User: The target is an actinomycete protein with a MarR-type helix-turn-helix domain. Its site is mostly helical, with hydrophobic patches and several charged side chains. The binder is a nanobody, numbered sequentially rather than by an antibody scheme.

Target: MTEQDGPELTFLLGLGFQLVLGEFTARVAAAGYPDLRPVHGMVFQILHAQGTTGTELAARLGVTKQAAGQIVDDLERRGYLRREPHPAGGRRKLVVLTDAARRHLMTAGAILHELEAELGDRTGADIPTLRRELSRLVTGLSDGEPPPLRPVW

Starting nanobody: QVQLVESGGGMVQPGGSLRLSCAASGFTFSSYDMSWVRRAPGKGPEWVSSINNGGSRTLYADSVKGRFTISRDNAKNTLYLQMNSLKPEDTALYYCAKIEGGFIAEYYDWGQGTQVTVSS

Predicted complex (target, then binder):
């Protein structure tokens, strides 16, 4: 029998992420978005402030240009994205959000906020302290700017 | 600590107008994009409008375009929503929201809301 406090920190971080993301995803599906995956939310978040080219989107997602293009094609067909002429001209297109994508981001944001507010009561954990300590961990390990979170799930 | 206090709600007849205000404190207001979000009875939250930190870019839901105008006064730490040509469908609790950014969704800090009721 070990004298330690349960599993290793690395495992707890991964499992905690998976459990919270799983419940978030289920609630987003129930709210009218059963066919949107977390990677789609990442795409929308990257495009939140302004549009990007498909090449820039691929870089931010950590995927190939072909894979990013397939995601954009699918989301455009479903009315969440559109391609517009790039302000710099030429053959490049700017990928931008539609109102439908912005509604999704807002709905998903409200769901996440509500879910995170429930965690303390449901688990007995001190969520504000946990969030602060995780922020310190990320900052300390990053040696500056944190890297983008890759969509490996 | 972030505080967002909405005001200016009330009861109004269809076709009327209201102006909502949101007093912000506990953060550098001029550094953050802001939104109005509403929740009708028995429904989930609905995004209404957003404005960037400098006030130069605004976005509106299709249901309110041409009727609502979002604005901000960074010197007064105040966000506004001018609502004209109000319809019964606009009846909702209206929240001021600070946009935190996020991972797979826009993470918000919310106010307590101000009630808008549009009825004959």
């Amino acid at each position: 029998m070990t004298e330690q406090d349960g599993p290793e920190l690395t495992f707890l971080l991964g499992l905690g992420f998976q459990l919270v993301l799983g419940e978030f995803t289920a609630r987003v599906a129930a709210a009218g978005y059963p066919d949107l995956r977390p990677v789609h939310g990442m795409v929308f978040q990257i495009l939140h402030a302004q549009g990007t080219t498909g090449t820039e989107l691929a870089a931010r997602l950590g995927v190939t240009k072909q894979a990013a293009g397939q995601i954009v094609d699918d989301l455009e067909r479903r009315g969440y994205l559109r391609r517009e002429p790039h302000p710099a001209g030429g053959r490049r297109k700017l990928v931008v959000l539609t109102d439908a994508a912005r509604r999704h981001l807002m709905t998903a944001g409200a769901i996440l906020h509500e879910l995170e507010a429930e965690l303390g009561d449901r688990t007995g954990a001190d969520i504000p302290t946990l969030r602060r300590e995780l922020s310190r961990l990320v900052t300390g390990l990053s040696d500056g700017e944190p890297p983008p979170l890759r969509p490996v799930w | 600590q972030v505080q967002l206090v909405e005001s200016g709600g009330g009861m109004v007849q269809p076709g009327g107008s209201l102006r909502l205000s949101c007093a912000a404190s506990g953060f550098t207001f001029s550094s953050y994009d802001m939104s109005w979000v509403r929740r009708a009875p028995g429904k989930g939250p609905e995004w209404v409008s957003s404005i960037n930190n400098g006030g130069s870019r605004t976005l509106y839901a299709d249901s309110v375009k041409g009727r609502f105008t979002i604005s901000r006064d960074n010197a007064k730490n105040t966000l506004y929503l001018q609502m004209n040509s109000l319809k019964p469908e606009d009846t909702a609790l209206y929240y001021c929201a600070k946009i935190e950014g996020g991972f797979i969704a826009e993470y918000y800090d919310w106010g307590q809301g101000t009630q808008v009721t549009v009825s004959s």

Advisor: All structures and effects on binding discussed here are computed, not measured.

User: Binder G102, in CDR3, only grazes target Q45. What does G102L do?

Advisor: It is predicted to be neutral, so the parent sequence stays. Leucine also just grazes Q45, and the nanobody shifts, trading some contacts for others.

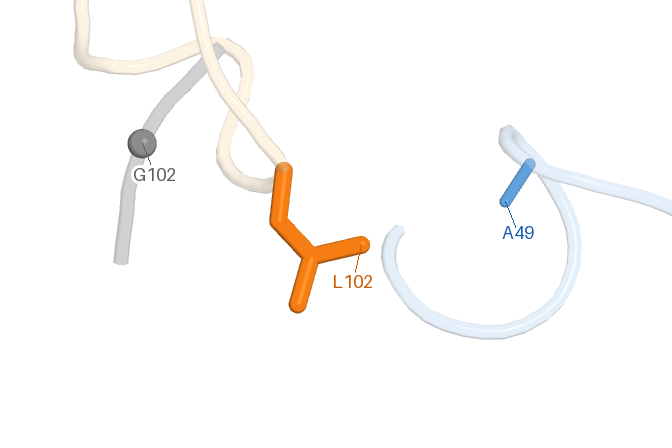
G102L near target A49, with the old binder overlaid on the new pose; the old side chain is gray, the new one orange and target residues blue. In every panel, a dashed line is a polar contact in that particular model; the text goes by what most predictions agree on, which may be fewer bonds.

User: And E100T? This CDR3 glutamate has no lasting target contact.

Advisor: The mutant ranks about the same and is not kept. Threonine finds no partner either.

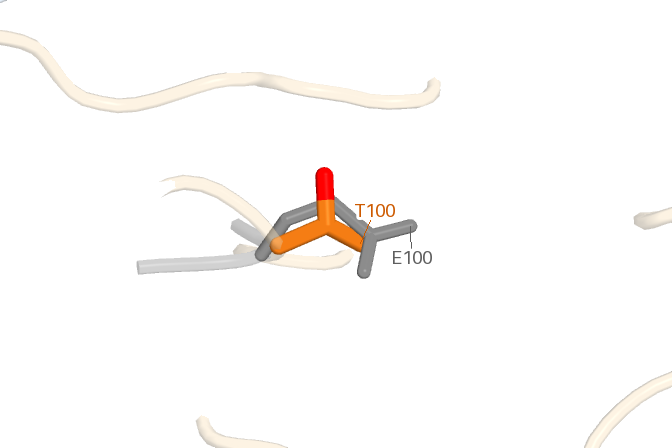
E100T, with no target residue close enough to show.

User: CDR3's Y108 lies against target M106, and its backbone hydrogen-bonds to target H113. What about Y108H?

Advisor: The prediction is neutral, and tyrosine stays. Histidine only brushes target R131, but the pose shifts and binder Y107 picks up target M106 and G109, perhaps compensating.

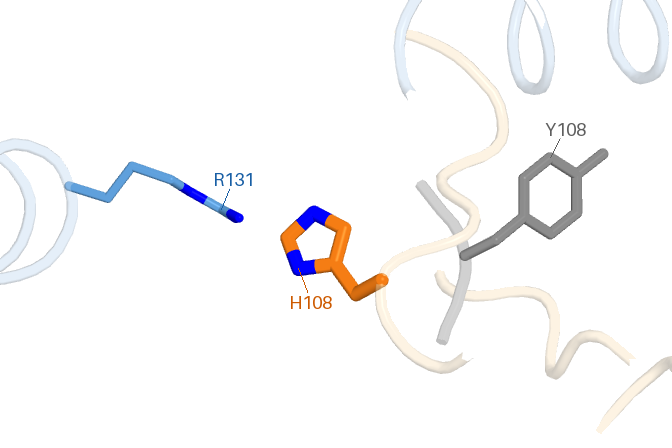
Y108H near target R131, with the old binder overlaid on the new pose.

User: I104, in CDR3, rests on target F24, P38 and G41. How does I104F fare?

Advisor: It ranks far better and becomes the parent sequence. The ring contacts target F17, L21, F24, P38, M42, L149 and W153, taking over F17, M42 and L149 from binder F103. A large aromatic probably fills this hydrophobic pocket more completely.

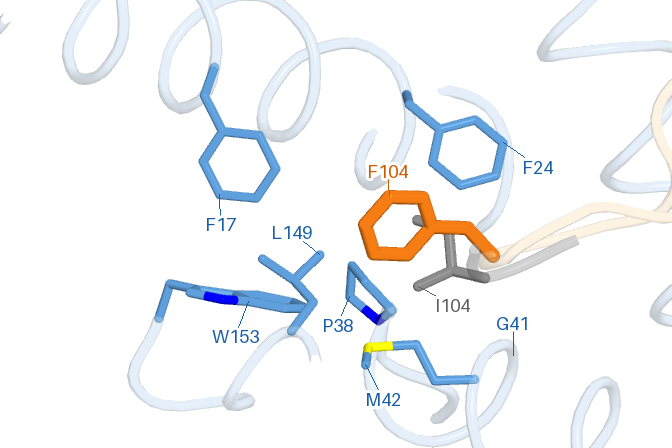
I104F among target F17, F24, P38, G41, M42, L149 and W153.

User: Binder A105 touches target A108, and its backbone hydrogen-bonds to target Q45. What happens with A105F?

Advisor: It underperforms in silico and is dropped. Phenylalanine reaches target F24, G41, L105 and A108, but binder F104 loses target P38 and binder E106 loses its hydrogen bond to Q45. The bulk may unsettle its neighbors.

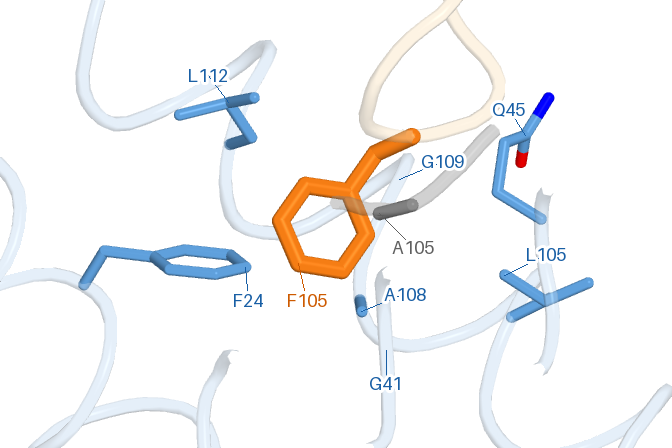
A105F with target F24, G41, Q45, L105 and A108.

User: Binder E106 hydrogen-bonds to target Q45 and H48, shares a backbone hydrogen bond with target L105, and contacts L105 and target M106. What about E106P?

Advisor: This edit is predicted to be beneficial and joins I104F in the parent sequence. Proline gives up those hydrogen bonds and sits against Q45 and L105. Binder G102 gains a backbone hydrogen bond to Q45, while binder V37 and Y108 gain packing against target A110 and H113, respectively. Proline may stiffen CDR3 in a shape that fits.

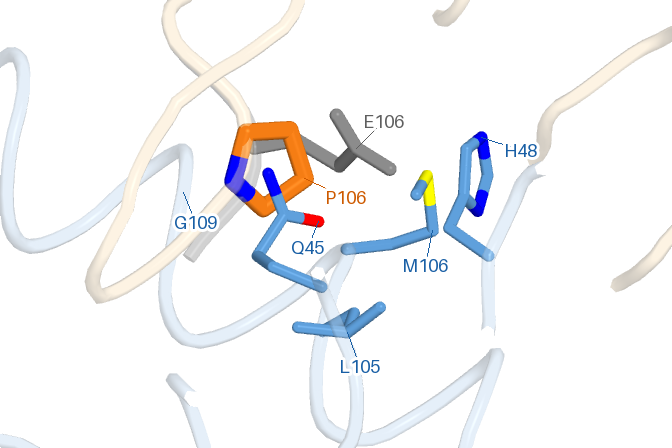
E106P with target Q45, H48, L105, M106 and G109.

User: With binder G102 now bonded to target Q45, what does G102T do?

Advisor: It ranks far worse, so glycine stays. Threonine hardly reaches Q45, and the bond is gone. Leucine is tolerated in the starting design, which lacks this bond, so the present loop shape may depend on glycine's backbone freedom.

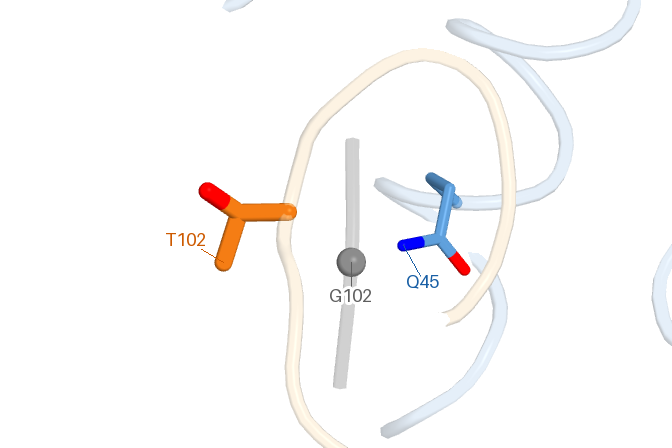
G102T beside target Q45.

User: Binder F104 now contacts target F17, L21, P38, M42, L149 and W153. And F104G?

Advisor: It is predicted to be strongly deleterious and is discarded. Glycine merely skims target Q45, presumably leaving the pocket unfilled.

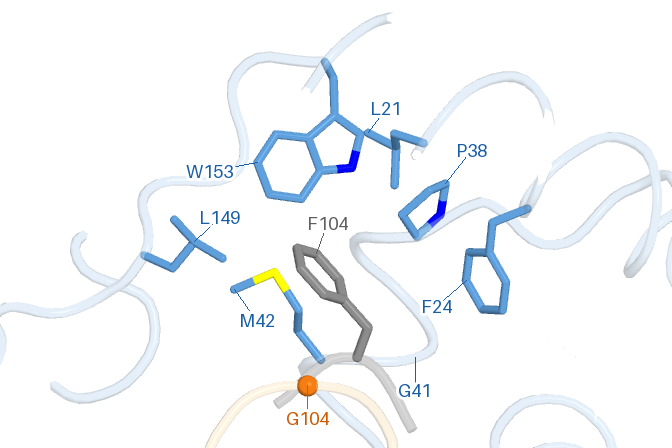
F104G with target L21, F24, P38, G41, M42, L149 and W153.

User: In CDR2, R57 sits near the like charge of target R102. What does R57G do?

Advisor: The ranking hardly moves, and arginine stays. Glycine has no stable contact, which suggests the repulsion it removes costs little.

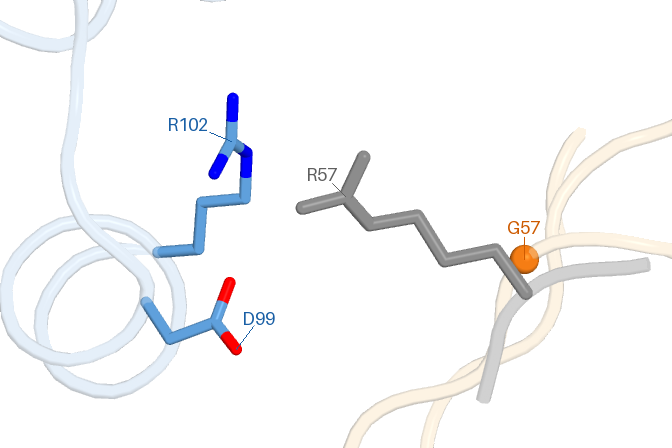
R57G near target D99 and R102.

User: What if R57D reverses that charge beside target R102?

Advisor: That is also predicted to be neutral and is not kept. Aspartate forms a salt bridge with R102, but exposure to water may make the pairing worth little.

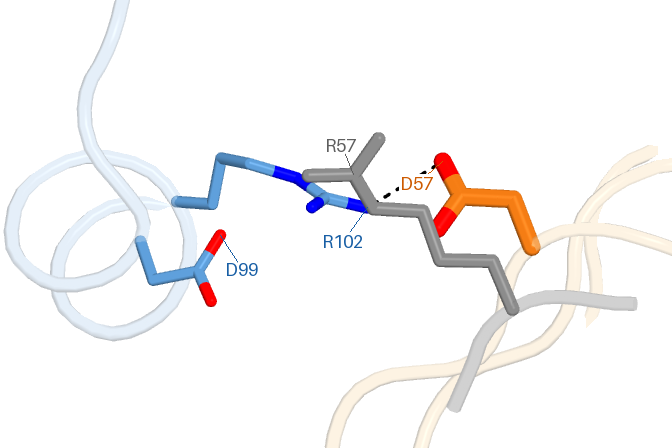
R57D near target D99 and R102.

User: CDR2's S50 touches target M106. How does S50F rank?

Advisor: About level with the parent sequence, which stands. The ring keeps M106 and adds target H48, an extra contact with no predicted benefit.

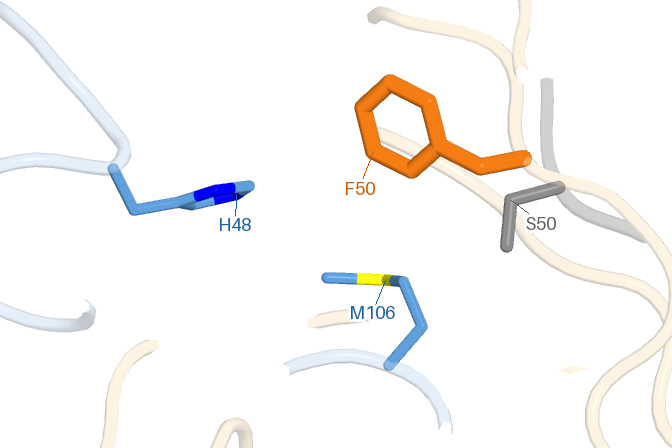
S50F with target H48 and M106.

User: L59, also in CDR2, lies against target D99, R102 and R103. What about L59R?

Advisor: The mutant underperforms badly in silico and is dropped. Arginine retains only R102, bringing positive charges together. Leucine probably suits the nonpolar stems of the target's arginines better.

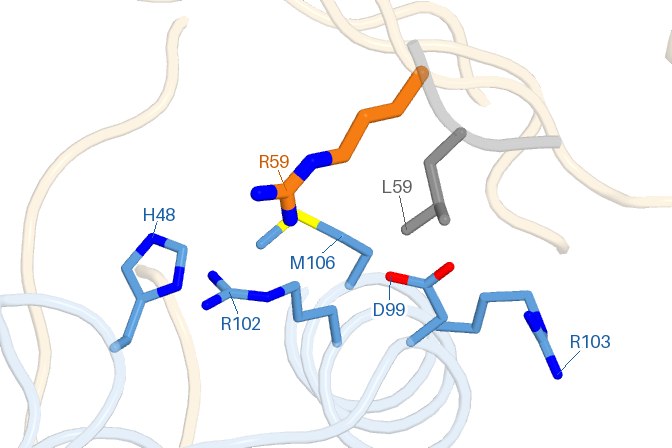
L59R with target H48, D99, R102, R103 and M106.

User: And G102Y, at the binder glycine whose backbone bonds to target Q45?

Advisor: It ranks far worse, leaving the parent sequence unchanged. Like threonine, tyrosine loses the bond and only grazes Q45, again suggesting that this loop shape needs glycine.

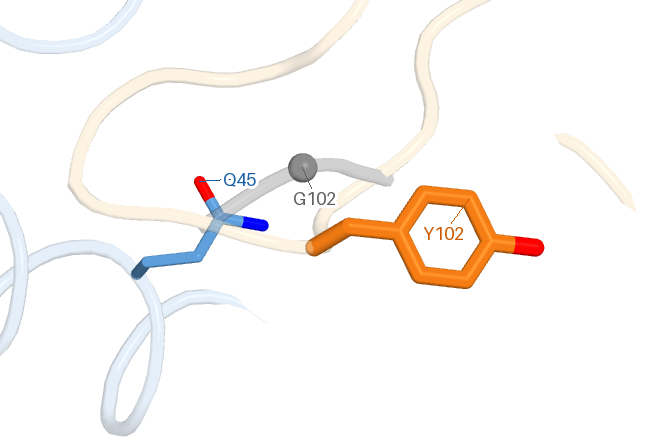
G102Y beside target Q45.

User: What does L59K do, replacing the leucine against target D99, R102 and R103?

Advisor: It is predicted to be strongly deleterious, so leucine stays. Lysine loses the packing and puts a positive charge near R102. As with arginine, both effects may contribute.

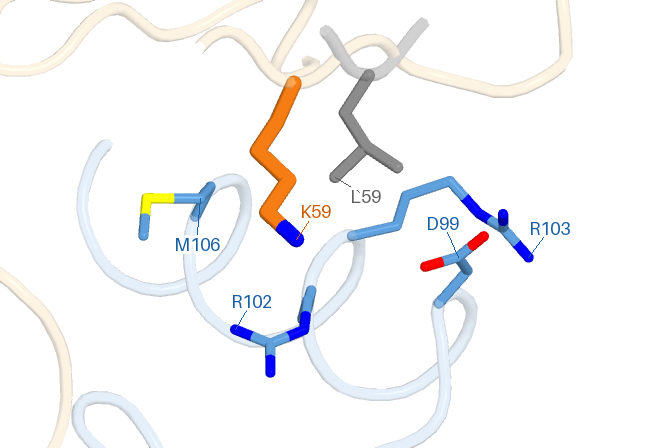
L59K with target D99, R102, R103 and M106.

User: CDR3's I99 has only a glancing contact with target M106. What about I99V?

Advisor: It is neutral in silico and is not adopted. Valine has no persistent contact, so the missing methyl group seems to matter little.

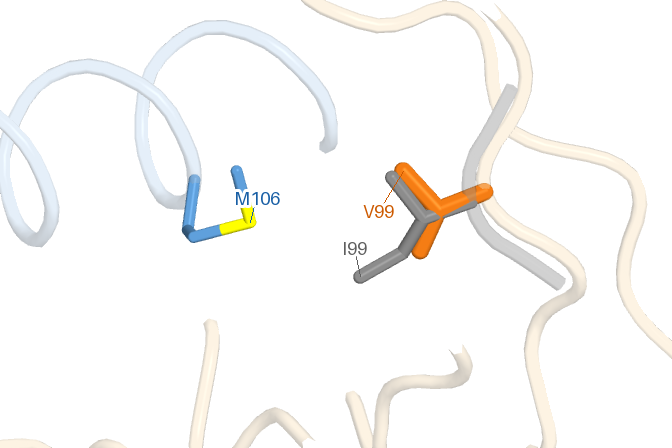
I99V near target M106.

User: Binder Y108 now lies along target M106, G109, A110 and H113. It hydrogen-bonds to the M106 backbone and, through its own backbone, to H113. How does Y108R fare?

Advisor: It ranks far worse and is discarded. Arginine loses these contacts and sits near the positive target R131, while binder G102 loses its bond to target Q45. Histidine's neutral result in the starting design suggests that a ring suits this spot, that a full positive charge does not, or that tyrosine matters more in the present pose.

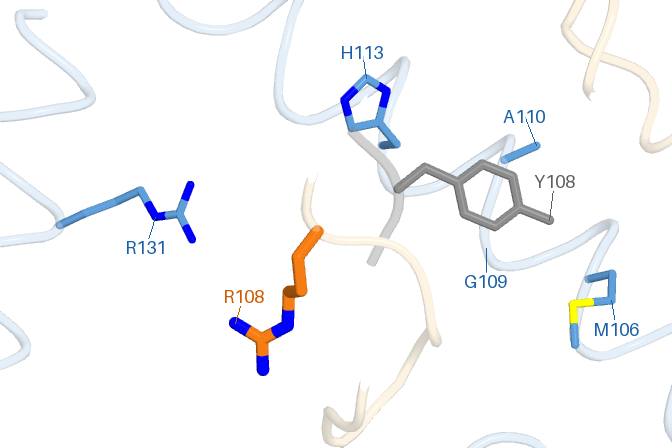
Y108R with target M106, G109, A110, H113 and R131.

User: D33, in CDR1, just brushes target H48. What does D33H do?

Advisor: It is predicted to be deleterious, and aspartate stays. Histidine brushes H48 too, so the contacts do not explain the drop.

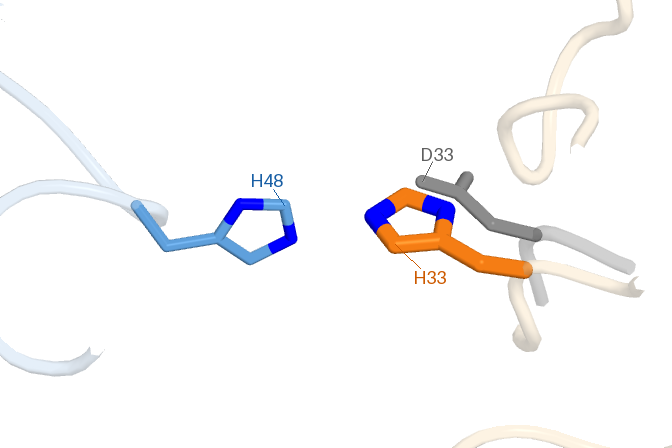
D33H near target H48.

User: Which design is best overall?

Advisor: I104F/E106P, which ranks far better than the start and has a confidently predicted interface.

Its sequence: QVQLVESGGGMVQPGGSLRLSCAASGFTFSSYDMSWVRRAPGKGPEWVSSINNGGSRTLYADSVKGRFTISRDNAKNTLYLQMNSLKPEDTALYYCAKIEGGFFAPYYDWGQGTQVTVSS

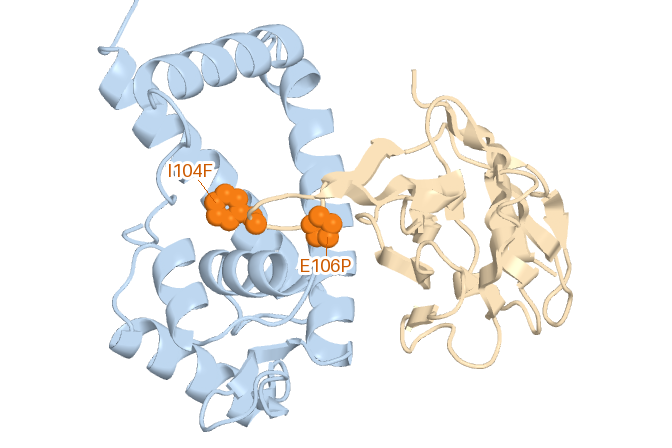
The final complex, with the target pale blue, the binder pale orange and the I104F/E106P side chains as orange spheres.

User: What does this target want from a binder?

Advisor: The predictions favor an interface led by CDR3: a large aromatic at binder 104 for the pocket of target F17, L21, P38, M42, L149 and W153, and tyrosine at binder 108 along the helix from target M106 to H113. Around these, they favor binder proline at 106, a small residue at 105 and, in this loop shape, glycine at 102.

In CDR2, they favor leucine at 59 against target D99, R102 and R103. The framework adds modelled contacts, untested by edits: binder V37, P45, W47 and W110 line the same helix, and binder R39 pairs with target E114.

The predictions argue against positive charge at binder 59 or 108, bulk at 105, histidine at 33, stripping the ring from 104, and replacing glycine 102 once it bonds to target Q45.